# Remodeling an antibody Fv against a cold shock-like protein

The target is the cold shock-like protein from 16SrX; the sequence used may be only one domain of it. Proteins of this family typically bind single-stranded nucleic acids.

Target sequence: MSEKETKHCTEKIKGVCRWFNKDKGFGFLQKLDSDSQDIFFHQTDIKCEGFRSLDEGEEVEFTLVQGEKGPQAIEIVRFTKQSIK

The site combines an aromatic patch on the strands (W19, F26, F28 and F40) with basic residues such as R18, K24 and K31. Around these lie two acidic stretches, one holding D33, D35 and D38, the other D55, E56, E58 and E59.

The binder is an antibody Fv, with residues numbered sequentially along each chain rather than by an antibody scheme.

Starting design, VH and VL: VH: EVQLQESGPSLVKPSQTLSLTCSVTGDSINILEWSWIRKFPGNKLEYMGYILFDGDTSYHPSLKSRISITRDTSKNQHYLQLSSVTTEDTATYYCANGNFLYWGEGTLVTVSA VL: DIVLTQSPATLSVTPGDSVSLSCRASQSVRLLLHWYQQKSHESPRLLIKYISQSLSGIPSRFSGSGSGTDFTLSINSVETEDFGMYFCQQARGDSSTFGGGTKLEIK

This is the structural model for those sequences.
Amino acid sequence: MSEKETKHCTEKIKGVCRWFNKDKGFGFLQKLDSDSQDIFFHQTDIKCEGFRSLDEGEEVEFTLVQGEKGPQAIEIVRFTKQSIK
Amino acid sequence: EVQLQESGPSLVKPSQTLSLTCSVTGDSINILEWSWIRKFPGNKLEYMGYILFDGDTSYHPSLKSRISITRDTSKNQHYLQLSSVTTEDTATYYCANGNFLYWGEGTLVTVSA
Amino acid sequence: DIVLTQSPATLSVTPGDSVSLSCRASQSVRLLLHWYQQKSHESPRLLIKYISQSLSGIPSRFSGSGSGTDFTLSINSVETEDFGMYFCQQARGDSSTFGGGTKLEIK
Repeated sequence: MSEKETKHCTEKIKGVCRWFNKDKGFGFLQKLDSDSQDIFFHQTDIKCEGFRSLDEGEEVEFTLVQGEKGPQAIEIVRFTKQSIK
Repeated sequence: EVQLQESGPSLVKPSQTLSLTCSVTGDSINILEWSWIRKFPGNKLEYMGYILFDGDTSYHPSLKSRISITRDTSKNQHYLQLSSVTTEDTATYYCANGNFLYWGEGTLVTVSA
Repeated sequence: DIVLTQSPATLSVTPGDSVSLSCRASQSVRLLLHWYQQKSHESPRLLIKYISQSLSGIPSRFSGSGSGTDFTLSINSVETEDFGMYFCQQARGDSSTFGGGTKLEIK
């Protein structure tokens, strides 16, 4: 009788963390599939269970929005390698 | 499209300060980071440091005591200063954006007595 | 610091040959491995980002591959405009480094 929540996969953009400054709490992502510029993100937009940070070179999925400083990434989720048994 | 152009003296004497300007034209409003790179004789490239949209800088540790990167947003320019130069600082200097998609044409600076 | 070793230092070929240029890192660089072309009297030009992603306008004869510490730039059927220097780069923030380059020249 537990609720099962069925969610359709929402479109997310694949990206990579180019740079993250833990002291300032922000960094830059880049899309993996285009010539795009750096995309600003704040640590509070990282969806994870612990301290909100990313490592350089870490793959992510995110939603692109228009922020005060131009394009901004939100709803950032680490790409999880789940092919290992 | 974004264009970058370096300018400054081509000859600097040892112990002086090397000062270069990067002038940016075109649609650069969304560029968040600007970098300086140099190429030594013998084709070795060295990343020197960056300046961010908020004015913060970071420098390669080997240059940290001698380097300064600054900007003037009203002129759409950023600047490199490298103090106490020696002949080992002879190189072609480039400015670029942070993801290295856009590069200036480069300017050769010779350090010679 | 991460050291990038490119080999060979010089590669002499005839137009139409297919070639591979090697870049080896002293430690893993994840996805942060990029390739540049620099022709005489020109600035570096980004060809491939994140190991294998070609930039807009780069001819399809250029491709990148590799993982971990071993990376390859391949040029299928070299054309005369391809001669010049090729550099790999590991692009971690303020610790970025470049390889020593491979010169691609006409035989």

Structures and binding effects alike were computed by a structure prediction model, not measured. Each trial was compared with the working design, the best one so far.

## 1. VH Y50V and VH G98S

These replacements, in CDR-H2 and CDR-H3, were together predicted to bind more weakly, so the starting design stayed in place. VH Y50 had hydrogen-bonded to target W19, whereas V50 held no lasting contact. At position 98, a backbone hydrogen bond to target R18 gave way to another hydrogen bond to the same residue. Valine's lack of a polar group probably explains the lost bond to W19, but the two effects cannot be separated.

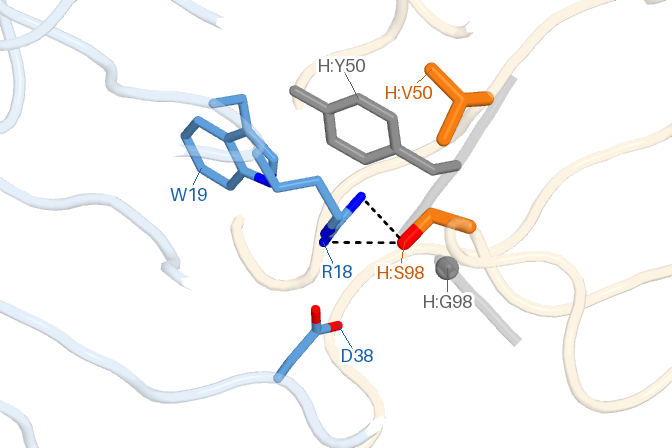
VH Y50V and G98S near target R18, W19 and D38, with old side chains in gray, new ones in orange and target residues in blue. These views use one predicted model apiece and draw its polar contacts as dashes; the text goes by what most predictions agree on, which may be fewer bonds.

## 2. VH F53M and VH L101T

This pair, in CDR-H2 and CDR-H3, was a poorer predicted binder than the working design and was set aside. VH F53 had packed against target F26, F28 and F40; M53 kept no steady contact with any of them. Residue 101 touched the target only lightly before and after. Losing an aromatic ring from an aromatic patch is a likely contributor, though VL K49 gained hydrogen bonds to the backbone of target K31 and D35.

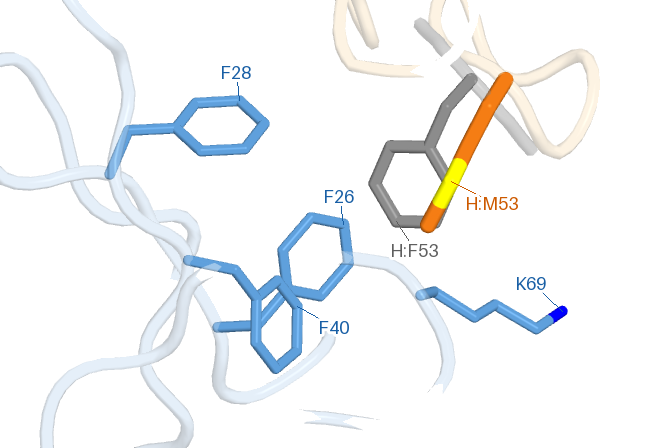
VH F53M beside target F26, F28, F40 and K69.

## 3. VH E33M and VL R92K

Predicted affinity was higher with these replacements in CDR-H1 and CDR-L3, and both were carried into the working design. VH E33 had formed a salt bridge with target R18 but also sat near D38, another negative charge. M33 packed on target W19 and F28 instead. VL residue 92 made only a slight contact with target E56 in either form. Swapping a charge with mixed surroundings for a nonpolar side chain may have helped, but the pair was scored together.

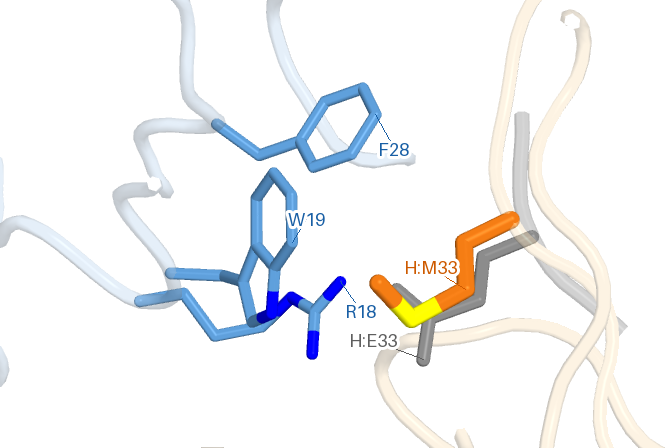
VH E33M beside target R18, W19 and F28.

## 4. VH Y50R and VL K92H

The calculation put this pair, in CDR-H2 and CDR-L3, about level with the working design, which was left unchanged. VH Y50 had packed on target W19, while R50 only grazed it. VL H92, like K92, made slight contact with target E56. Elsewhere, VH L32 exchanged packing on target Q37 for packing on F40, and VH D27 lost its hydrogen bond to Q37. Such gains and losses may have offset one another.

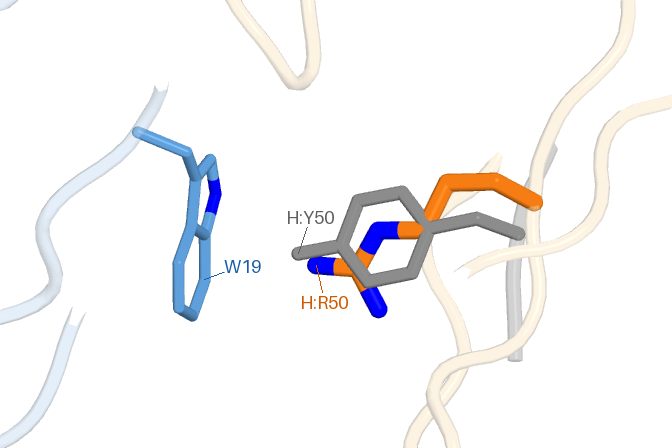
VH Y50R beside target W19.

## 5. VH G98A and VL L31D

Together, these replacements in CDR-H3 and CDR-L1 were strongly disfavored by the calculation, and neither was kept. In the working design, the backbone of VH G98 hydrogen-bonded to target R18, and VL L31 packed on target E59. The variant's predicted placement was too uncertain for its new contacts to be read. An aspartate near E59 would bring two negative charges together, a plausible problem, but the alanine may also have contributed.

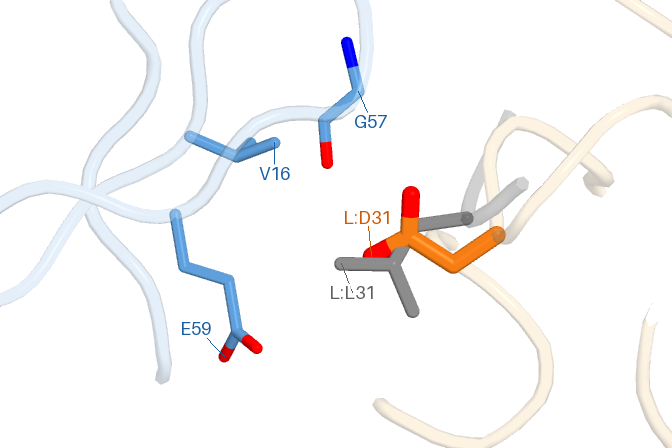
VL L31D near target V16, G57 and E59, with the variant laid onto the earlier design's pose.

## 6. VH N99L and VL L31E

With these replacements in CDR-H3 and CDR-L1, predicted affinity was far lower, and the working design stood. VH N99 had packed on target R18 and Q30, and its side chain had hydrogen-bonded to the backbone of S36. VL L31 had again packed on E59. The model gave no dependable placement for the variant, so its contacts cannot be compared. Leucine cannot replace asparagine's side-chain hydrogen bond, and glutamate adds negative charge near E59; either could have hurt.

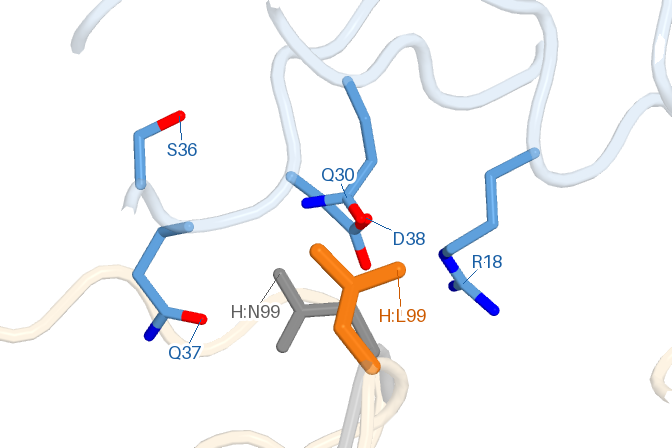
VH N99L near target R18, Q30, S36, Q37 and D38, with the variant laid onto the earlier design's pose.

## 7. VH F53I and VL K49S

This combination of a CDR-H2 and a VL framework replacement was predicted to destabilize the complex, so it was dropped. VH F53's packing on target F26, F28 and F40 disappeared, with no steady contact from I53. VL K49 had reached the backbone of target K31 and S34 through hydrogen bonds; S49 made no lasting contact. The salt bridge between VH D54 and target K24 also vanished. Both new side chains are smaller, which may explain the lost reach.

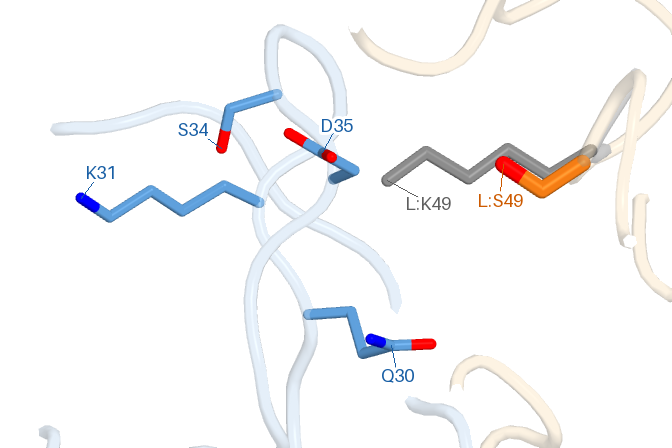
VL K49S near target Q30, K31, S34 and D35.

## 8. VL Q53R and VL L55A

These two CDR-L2 replacements were favored by the calculation, and both entered the working design. VL Q53 had packed on target L32; R53 kept that packing and added a salt bridge with D33. VL L55 had packed on target D35, while A55 left only a slight touch. A positive charge facing an acidic loop is the likeliest benefit, although the effect of trimming L55 was not isolated. New packing also appeared from VH V2 and N97 onto Q37, and from VH N99 onto D38.

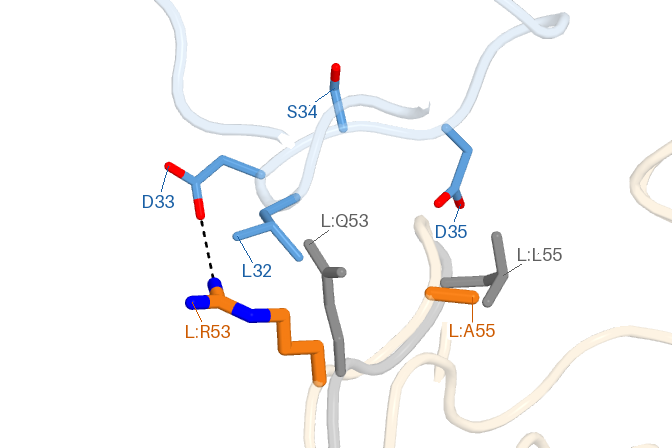
VL Q53R and L55A near target L32, D33, S34 and D35.

## 9. VH L32R and VL R53M

The model predicted weaker binding for this pair, in CDR-H1 and CDR-L2, and the working design did not change. VH L32 had packed on target F28, Q37 and D38. R32 kept the packing on Q37 and hydrogen-bonded to the backbone of D38, but lost F28. VL M53 still packed on target L32 without the salt bridge to D33. Methionine has no charge to offer that aspartate, a probable part of the loss.

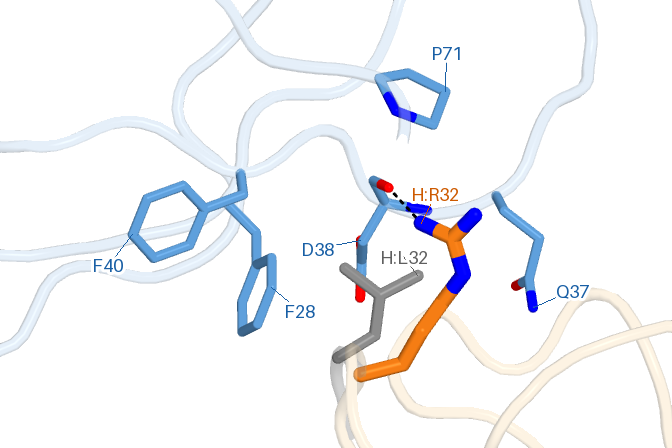
VH L32R near target F28, Q37, D38, F40 and P71.

## 10. VH G98A and VL R53A

This pair, in CDR-H3 and CDR-L2, ranked as a poorer predicted binder, leaving the working design as it was. The backbone hydrogen bond from VH residue 98 to target R18 was lost, with A98 only brushing that residue. VL R53 had packed on target L32 and paired with D33; A53 kept just a faint contact with L32. Alanine's small, uncharged side chain fits that second loss, but the separate costs are unknown.

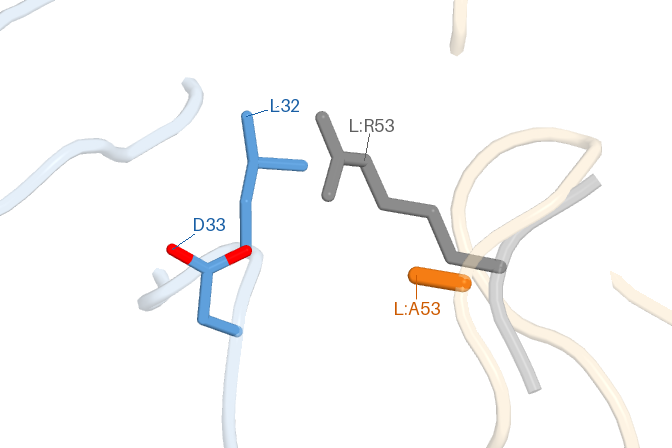
VL R53A beside target L32 and D33.

## 11. VH F53G and VL D94E

Binding was predicted to be much weaker with these replacements in CDR-H2 and CDR-L3, and neither was adopted. VH G53 lost all the packing that F53 had made on target F26, F28 and F40. VL D94 had hydrogen-bonded to target W19; E94 bonded to N21 instead. Glycine has no side chain with which to cover the aromatic patch, a likely large part of the penalty, although the shifted hydrogen bond may matter too.

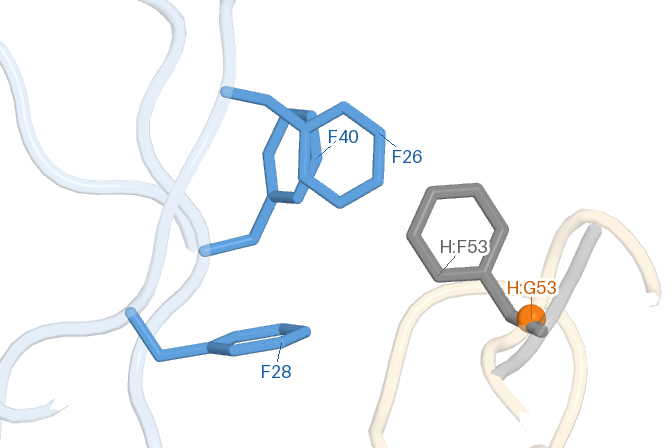
VH F53G beside target F26, F28 and F40.

## 12. VH L52M and VL Y50F

Predicted affinity was essentially unchanged by this pair of CDR-H2 and CDR-L2 replacements, and the working design was retained. VH M52 kept L52's packing on target W19, F26 and F28 but lost that on K24. VL F50 still packed on target V16, Q30 and L32, without Y50's hydrogen bond to Q30. Both replacements preserved most of the nonpolar contact, which may be why so little changed.

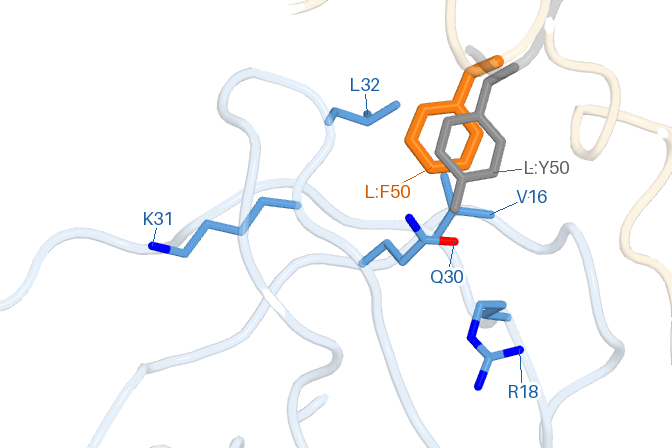
VL Y50F near target V16, R18, Q30, K31 and L32.

## 13. VL K49Y and VL S56T

The calculation disfavored this pair, in the framework and CDR-L2, so the working design remained. VL K49 had formed a salt bridge with target D35 and hydrogen bonds to the backbone of K31 and S34. Y49 packed on S34 and D35 and hydrogen-bonded to their backbone, but lost K31 and the charge pairing. VL T56 kept the backbone hydrogen bond to D35 and added another. Loss of lysine's positive charge is the plainest candidate for the deficit.

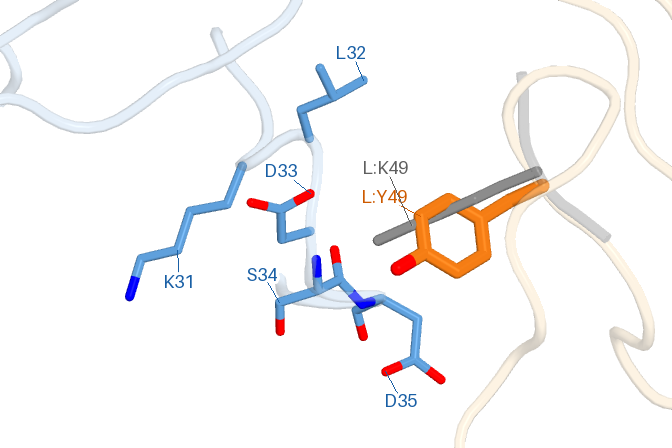
VL K49Y near target K31, L32, D33, S34 and D35.

## 14. VH L52R and VH F53V

These neighboring CDR-H2 replacements made a far poorer predicted binder and were rejected. VH L52 had packed on target W19, K24, F26 and F28; R52 retained only W19 and placed its positive charge near K24. V53 made none of F53's steady contacts with F26, F28 and F40. Like charges and lost nonpolar cover both offer plausible reasons, but their shares cannot be told apart.

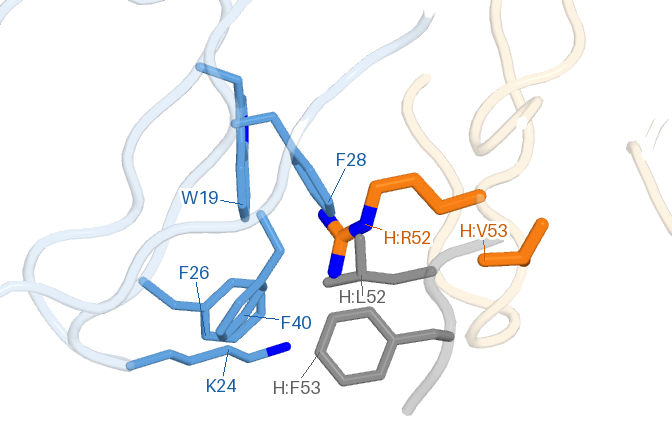
VH L52R and F53V near target W19, K24, F26, F28 and F40.

## 15. VH M33F and VL R53Q

This pair, in CDR-H1 and CDR-L2, was predicted to destabilize the complex severely, and the working design was kept. VH F33 packed on target W19 and F28, just as M33 had. VL Q53 lost the packing on L32 and the salt bridge with D33, leaving a slight touch on D33. VH N99 also stopped packing on target R18. Losing the charge pair may have contributed, but these contacts do not fully explain so large a drop.

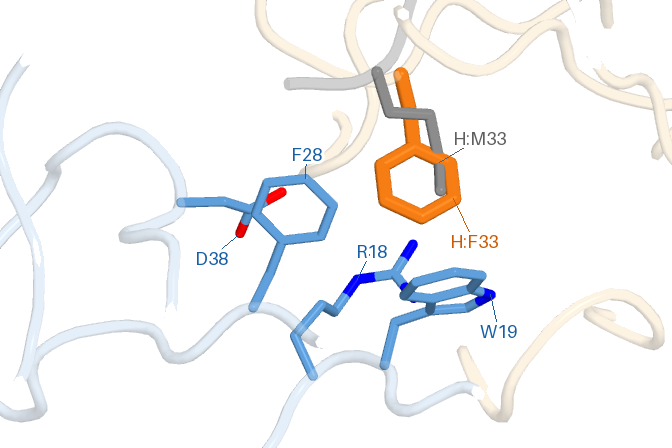
VH M33F near target R18, W19, F28 and D38.

## The final design

The best design overall was the one reached in trial 8. It differs from the start by VH E33M and VL Q53R, L55A and R92K, and its predicted affinity was far higher than the starting design's. The model was confident in its interface.

Final design, VH and VL: VH: EVQLQESGPSLVKPSQTLSLTCSVTGDSINILMWSWIRKFPGNKLEYMGYILFDGDTSYHPSLKSRISITRDTSKNQHYLQLSSVTTEDTATYYCANGNFLYWGEGTLVTVSA VL: DIVLTQSPATLSVTPGDSVSLSCRASQSVRLLLHWYQQKSHESPRLLIKYISRSASGIPSRFSGSGSGTDFTLSINSVETEDFGMYFCQQAKGDSSTFGGGTKLEIK

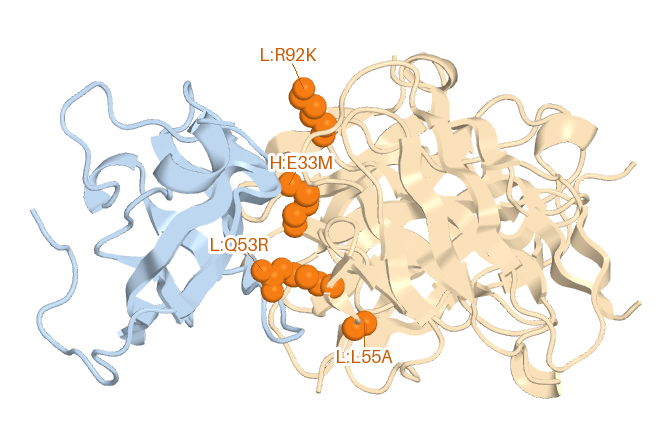
The whole final complex, with the target in pale blue, the binder in pale orange and the side chains that differ from the start as orange spheres.

## What this target wants from a binder

The predictions favor a nonpolar VH surface over the target's aromatic patch. Phenylalanine at VH 53 is the most consistent signal: methionine, isoleucine, glycine and valine all lost its steady contacts, and every pair containing one of them scored worse. VH 52 appears to tolerate leucine or methionine, while arginine came with a severe loss beside K24. At VH 33, methionine arrived with a gain, but phenylalanine's poor result, in a pair, warns that nonpolar character alone may not be enough.

On the VL side, the predictions favor positive charge facing the acidic loop. Arginine at VL 53 pairs with D33, and every pair that removed it scored worse. Lysine at VL 49 reaches D35 and nearby backbone, and neither serine nor tyrosine matched it in the pairs tried. Near E59, leucine at VL 31 looks safer than an acidic residue, though both acidic variants had partners and uncertain poses.

In CDR-H3, glycine at VH 98 and asparagine at VH 99 are best kept, with the same caution about paired replacements. VH 50 and VL 50 seem more forgiving: arginine at the first and phenylalanine at the second each came with little net change. In short, the calculations favor keeping the aromatic patch covered, placing positive charge toward D33 and D35, and avoiding added positive charge beside K24 or negative charge beside E59.